Q: The target is a gamma-glutamylcyclotransferase family protein from Betaproteobacteria, possibly a single domain of it: MPNLVFVFGTLKEGFPNFTTNKGVRVGGTFMTVERYPLYLVGERFTPWLVDAAGEGEQVVGQVFEVDEPALAAMDALERITEPDGYRRVTLEVETLGDAQRTTLGVQVYIKPREQLTPTEVRLGPLQEYTLEHAKLYRRRSL

The starting nanobody is: QVQLVESGGGLVQAEGSLRLSCLVSGDISRNALLGWYRQAPGKQREFVARIEYDGRTKYADSVRGRFTISKDNSKKTLYLQMGSLQPEDTAVYYCRLTGYRVYWGQGTQVTVSS

This is the structural model for those sequences.
């Protein structure tokens, strides 16, 4: 049974961790209905969507249909069972730039607000994680 | 295909309680958000409460502590328990499900008299 997953960072098509994303893209580009802070965080310039609805910007990203094996691979990458990992939650997204808006409920990997140390924010809040931002990204060492 | 049918609205005295129900016909996916919205005369429809598939909840500030959203997956029913009702809570209450698209119920009227 497929899940809908919204990706806003390195799991996006054309981005550093896309090879882990085994989903099938839902056509077009989407943005979150509510605002959320998107930051590049820490020495790895990791894109964090922070669980603080109403702050930051409506965040641009992509939606994928994923089966259970694909979801498990994404969960592993995002380390959702670890104390300092992401959490998979549900939020609404809408089509970007479409005269007739389509709204979807989607799962997304978000960082609890309490994990964010303000001095570790390197850039943001962003509306979109771009390829220029991705040049700064470093994969986790060993 | 999903259909939503609200029930449980009515007239209630201030400080009273009321429980709204929303019966969901059709499949509820893991990406679905279920929620309650309301619209008072002359005002925009506003968020009241939502519940995720896994049971996490969120409430509007105006209702936190007084309203409780819940669901019963076996009955495919969403609930809104409303307590300490005030005249300002008077509105048409709508059930909403957002999954692969947005579904709305037809609404149920709640009127709180002083």
């Amino acid at each position: 049974m497929p899940n809908l997953v919204f990706v806003f960072g390195t799991l996006k098509e054309g981005f550093p961790n896309f090879t882990t994303n085994k989903g099938v893209r839902v056509g077009g580009t989407f943005m979150t209905v509510e605002r959320y802070p998107l930051y590049l965080v820490g020495e790895r310039f990791t894109p964090w969507l922070v669980d603080a609805a109403g702050e930051g910007e409506q965040v641009v990203g992509q939606v994928f249909e994923v089966d259970e094996p694909a979801l498990a691979a994404m969960d592993a990458l995002e380390r959702i069972t670890e104390p300092d990992g992401y959490r998979r939650v549900t939020l609404e997204v809408e089509t970007l730039g479409d005269a007739q808006r389509t709204t979807l409920g989607v799962q997304v990997y978000i960082k609890p607000r309490e994990q964010l140390t303000p001095t570790e924010v390197r850039l943001g809040p962003l509306q979109e994680y771009t390829l220029e931002h991705a040049k700064l990204y470093r994969r986790r060492s060993l | 295909q999903v259909q939503l049918v609200e029930s449980g609205g009515g007239l209630v005295q201030a400080e009273g309680s009321l429980r709204l129900s929303c019966l969901v016909s059709g499949d509820i996916s893991r990406n679905a958000l279920l929620g309650w919205y309301r619209q008072a005369p002359g005002k925009q429809r506003e968020f009241v409460a939502r519940i995720e598939y896994d049971g996490r909840t969120k409430y509007a500030d105006s209702v936190r502590g007084r309203f409780t959203i819940s669901k019963d997956n076996s009955k495919k029913t969403l609930y809104l328990q409303m307590g300490s009702l005030q005249p300002e809570d008077t509105a048409v209450y709508y059930c909403r499900l957002t999954g692969y698209r947005v579904y709305w119920g037809q609404g149920t009227q709640v009127t709180v008299s002083s």

How does it sit?

A: Every structure and effect here is computed, and none is measured. Residues are numbered sequentially along each chain, not by an antibody scheme.

The binder lies across target strands and nearby loops. In CDR1, R30 forms a salt bridge with the target's E68, N31 lies against L4, G105 and V106, and L33 covers T90 to E92. In CDR2, R50 and K58 pair with the target's E34, R56 pairs with D51, and E52 touches T90. In CDR3, R96 and T98 engage the target's E92, G99 meets G105, Y100 reaches P2 and L4, and V102 rests on T103. Each variant is compared with the parent, the best design up to that point.

Q: What does E52Y in CDR2 do?

A: Predicted binding is greatly reduced. E52 rests on the target's T90 and hydrogen-bonds to its backbone, while the tyrosine variant has no reliable pose. The ring may be too bulky to fit against this strand.

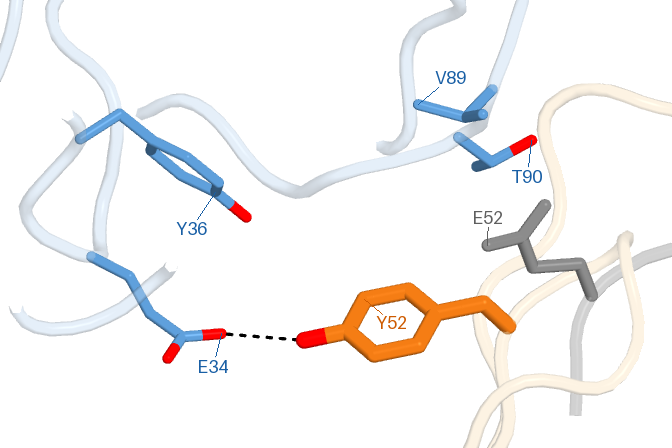
E52Y beside target E34, Y36, V89 and T90, with the old side chain gray, the new one orange and target residues blue. Throughout, dashed lines are the polar contacts of just the one model drawn; some don't hold up in repeat predictions, and the text doesn't count them.

Q: And L33N/K58Y/V102Y, one substitution in each CDR?

A: The predicted effect is strongly negative, and the variant cannot be placed with confidence. In the parent, L33 covers the target's T90 to E92, K58 pairs with E34, and V102 touches T103. Lost nonpolar contact, lost charge or added bulk could each be responsible.

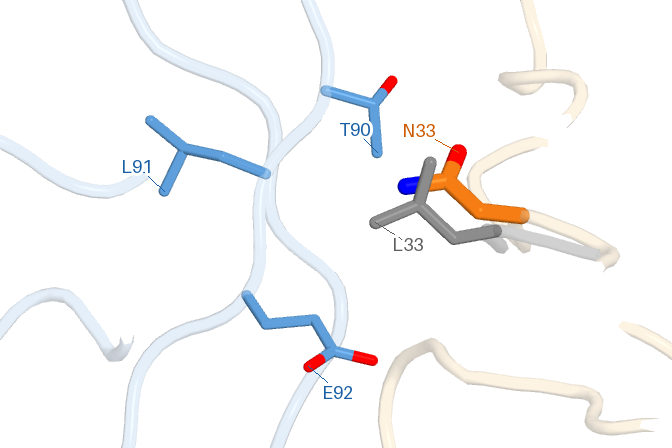
L33N overlaid on the parent's pose, with target T90, L91 and E92.

Q: How does R50Y in CDR2 fare?

A: It is predicted to bind much more weakly. R50 forms a salt bridge with E34 on a target loop, and with tyrosine no dependable pose emerges. A neutral ring cannot replace that charge pairing, which probably helps hold the binder in place.

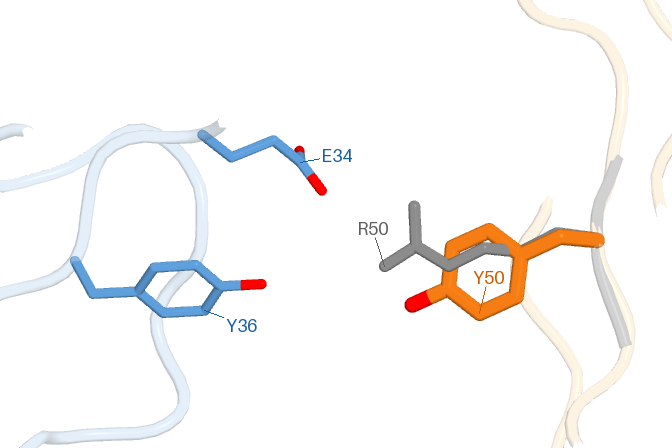
R50Y overlaid on the parent's pose, with target E34 and Y36.

Q: What about R101S in CDR3?

A: Predicted binding is essentially unchanged, so the starting design remains the parent. Arginine and serine alike only graze the target's T103, suggesting that neither length nor charge matters much here.

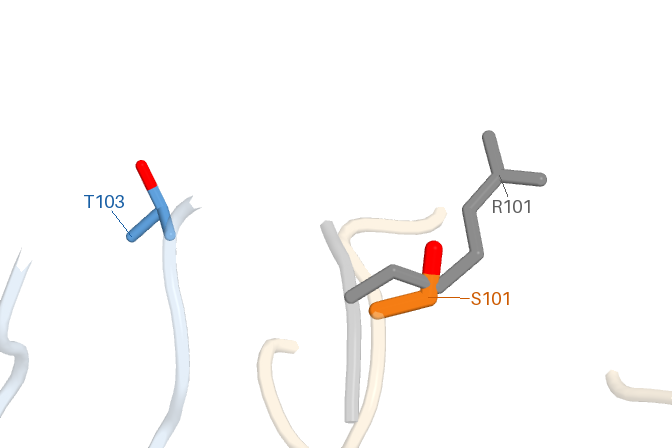
R101S beside target T103.

Q: And R96H, in the same loop?

A: This variant is far inferior by the score. R96 makes a salt bridge with the target's E92, whereas the histidine version finds no convincing placement. Histidine is shorter and mostly uncharged at neutral pH, so it probably cannot sustain the pairing.

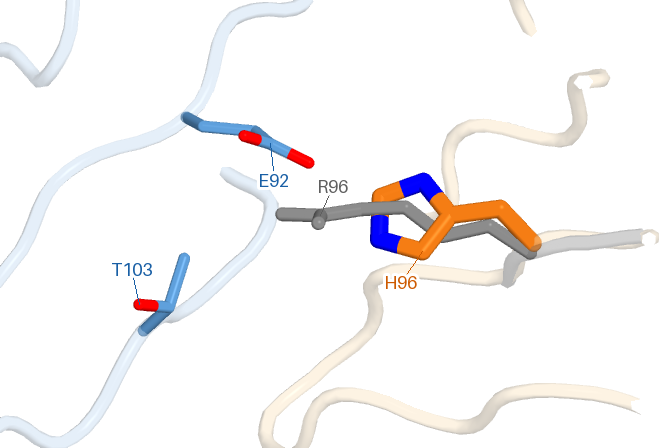
R96H overlaid on the parent's pose, with target E92 and T103.

Q: What happens with E52D/G99E/R101S, spanning CDR2 and CDR3?

A: Predicted binding is improved, and this becomes the parent. The shorter D52 still touches the target's T90, though the hydrogen bond is absent in this model. E99 keeps glycine's backbone-to-backbone hydrogen bond with G105, and S101 still skims T103.

Elsewhere, the binder's N31 leaves G105, settles against the target's N3 and hydrogen-bonds to the backbone of P2 and L4, while L33 loses touch with L91. The new grip by N31 may explain the gain, but no single substitution can take the credit.

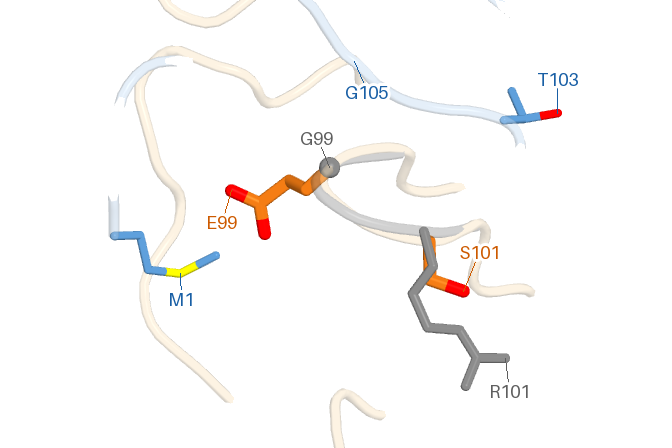
G99E and R101S with target M1, T103 and G105.

Q: What does D54S in CDR2 do on that background?

A: The predicted effect is positive, and the substitution is carried forward. D54 only brushes the target's R88, and S54 has no lasting contact with the target. The contacts do not explain why removing this acid helps.

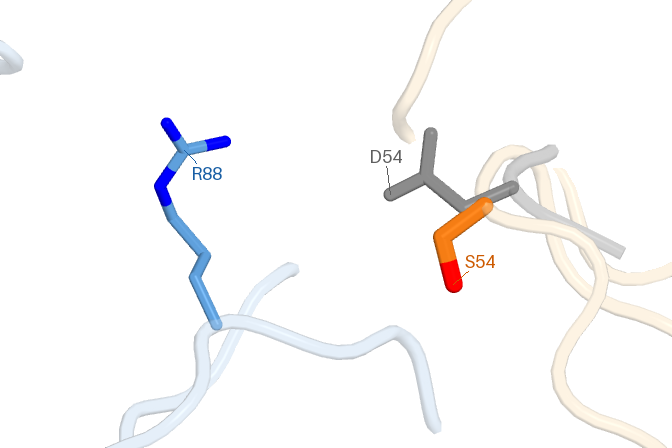
D54S near target R88.

Q: And L33F in CDR1?

A: It is predicted to bind more weakly. In this parent, leucine rests on the target's E92, while phenylalanine spreads over T90 and L91 too. The binder's K58 also trades contact with the target's A53 for a salt bridge with E34. A broader footprint need not mean a better fit, and the ring may nudge the binder from its preferred position.

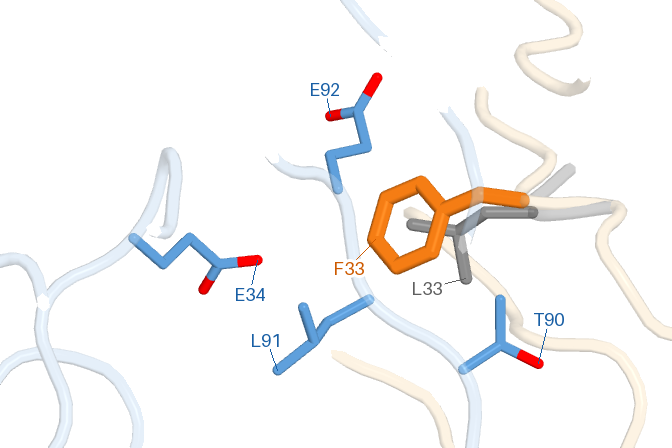
L33F with target E34, T90, L91 and E92.

Q: How does E99S in CDR3 compare?

A: It is predicted to be harmless but no help, so E99 stays. Serine makes the same main-chain hydrogen bond with the target's G105 as glutamate and glycine do. The contact evidently depends on the backbone, with no need for a negative charge.

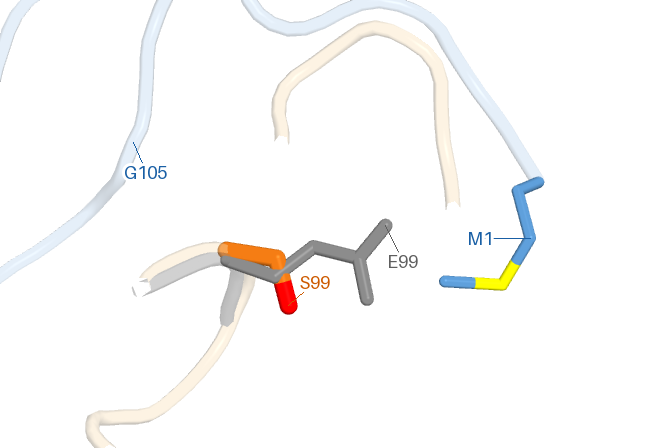
E99S with target M1 and G105.

Q: What about S29I/R30N in CDR1 together with T98N in CDR3?

A: The combination is predicted to be very harmful and yields no trustworthy pose. The parent's S29 hardly reaches the target's M1. R30, however, pairs with E68 and hydrogen-bonds to N3 and, through backbone, to T90, despite the like charge of R88 nearby. T98 hydrogen-bonds to E92 and nestles against it, T103 and L104. Replacing R30 or T98 seems the likelier cause, but their effects cannot be separated.

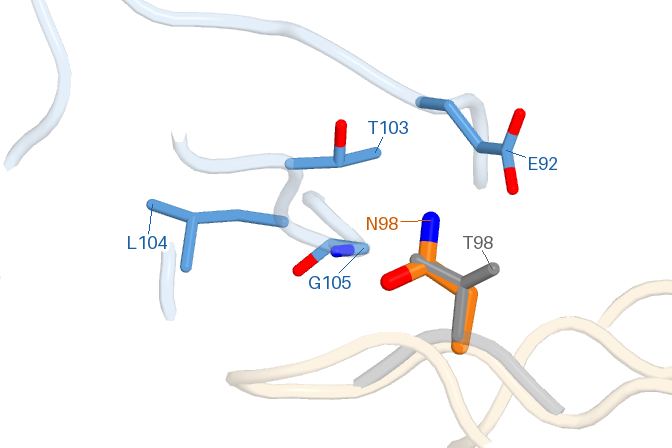
T98N overlaid on the parent's pose, with target E92, T103, L104 and G105.

Q: And N31S in CDR1?

A: Predicted binding is sharply reduced. N31 hydrogen-bonds to the target's Q107 and the backbone of P2 and L4, and lies against N3 and L4. Serine retains only the bond to L4, while the binder's L33 picks up contact with T90. Asparagine's amide can donate and accept hydrogen bonds, and a short hydroxyl probably cannot span the same partners.

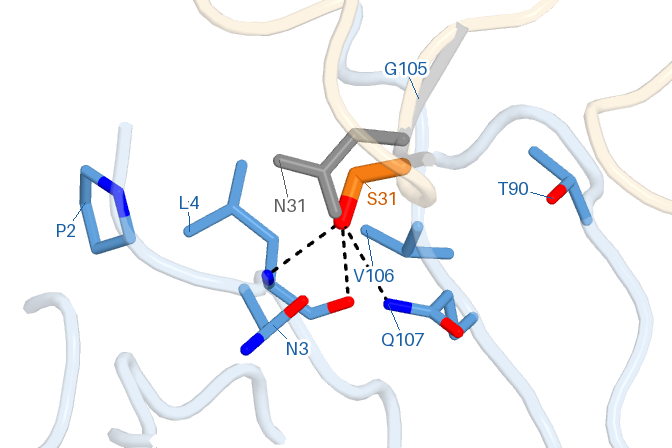
N31S with target P2, N3, L4, T90, G105, V106 and Q107.

Q: What comes of A32S/R50P/Y100T, across all three CDRs?

A: It is far inferior by the score, with no well-defined pose. The parent's A32 just grazes the target's T90, R50 pairs with E34, and Y100 covers M1, P2 and L4. Proline removes the charge and may distort the backbone, while threonine lacks the ring's broad surface. Losing R50 fits the R50Y result, though any of the substitutions could contribute.

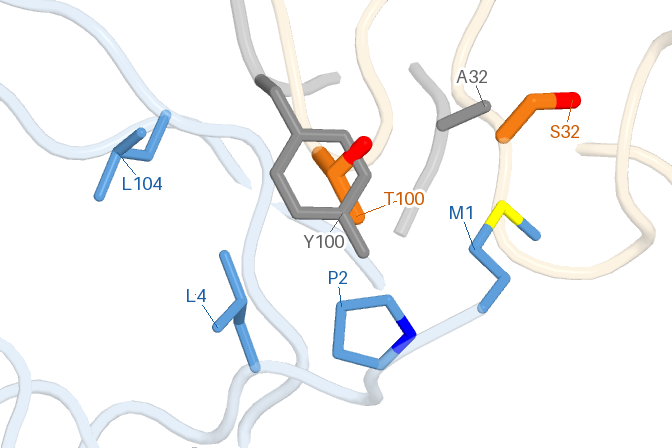
Y100T and A32S with target M1, P2, L4 and L104.

Q: What does A32N in CDR1 do by itself?

A: The predicted effect is strongly negative, and the placement becomes uncertain. Alanine's faint contact with the target's T90 does not account for this. Perhaps a larger polar side chain disturbs the loop that presents N31 and L33.

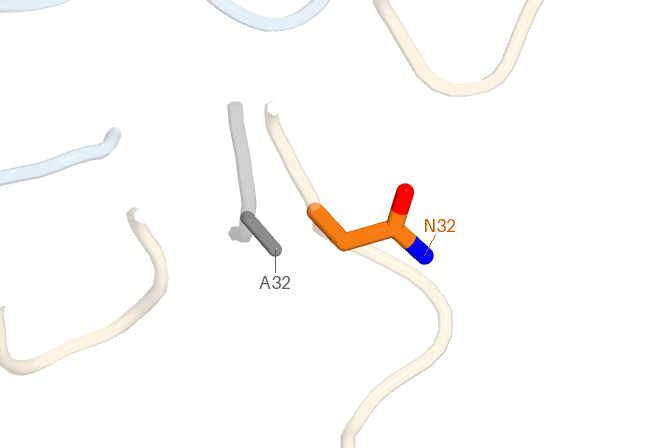
A32N, with no target residue near enough to be drawn.

Q: And Y100F in CDR3?

A: Predicted binding is about the same, and the parent keeps tyrosine. Phenylalanine still covers the target's M1, P2 and L4 but loses the hydrogen bond to the backbone of P2, while the binder's S29 gains contact with M1. The ring appears to matter more than the hydroxyl on this nonpolar patch.

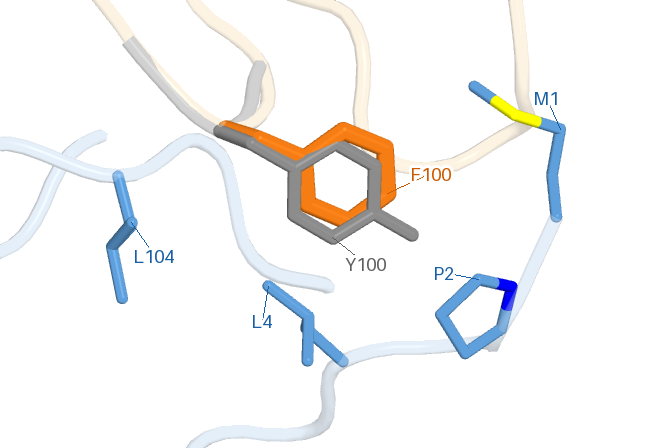
Y100F with target M1, P2, L4 and L104.

Q: How about L33R in CDR1 with Y100D/V102T in CDR3?

A: This variant is predicted to bind far more weakly, and no credible pose is found. In the parent, L33 rests on the target's E92, Y100 on M1, P2 and L4, and V102 on T103. Aspartate would put a charge against a nonpolar patch, and arginine might crowd the strand despite complementing E92. Neither explanation is tested alone.

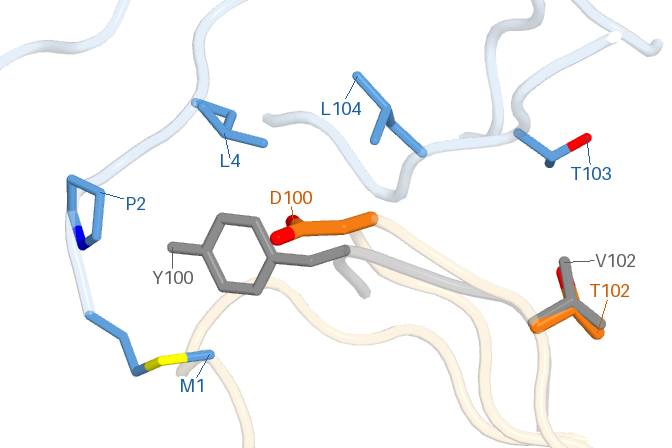
Y100D and V102T overlaid on the parent's pose, with target M1, P2, L4, T103 and L104.

Q: Which design is best overall?

A: The one carrying E52D/D54S/G99E/R101S: QVQLVESGGGLVQAEGSLRLSCLVSGDISRNALLGWYRQAPGKQREFVARIDYSGRTKYADSVRGRFTISKDNSKKTLYLQMGSLQPEDTAVYYCRLTEYSVYWGQGTQVTVSS

It is far superior to the start by the score, and its interface is predicted with confidence. In this model, D52 and R56 hydrogen-bond to the backbone of the target's T90, and K58 rests on A53.

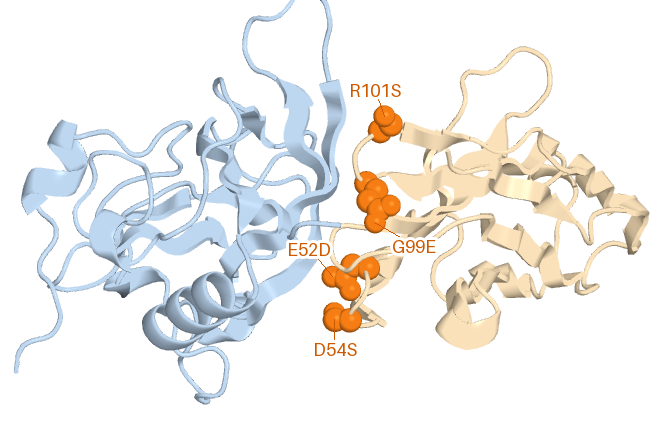
The final complex, with the target pale blue, the binder pale orange and side chains that differ from the start as orange spheres.

Q: So what does this target want from a binder?

A: The predictions favor arginines at binder positions 50 and 96, facing the target's E34 and E92, and asparagine at 31 to link the target's N-terminal segment with Q107. They favor keeping alanine at 32, leucine at 33, a compact acid at 52 and serine over aspartate at 54. Either tyrosine or phenylalanine suits position 100, over the target's M1, P2 and L4.

The binder's R30, R56 and T98 also carry the interface, against the target's E68, D51 and E92 respectively, though none is tested alone. Positions 99 and 101 look tolerant, with 99 binding through its backbone. The predictions argue against tyrosine at 50 or 52, histidine at 96, a shorter side chain at 31, and extra bulk at 32 or 33.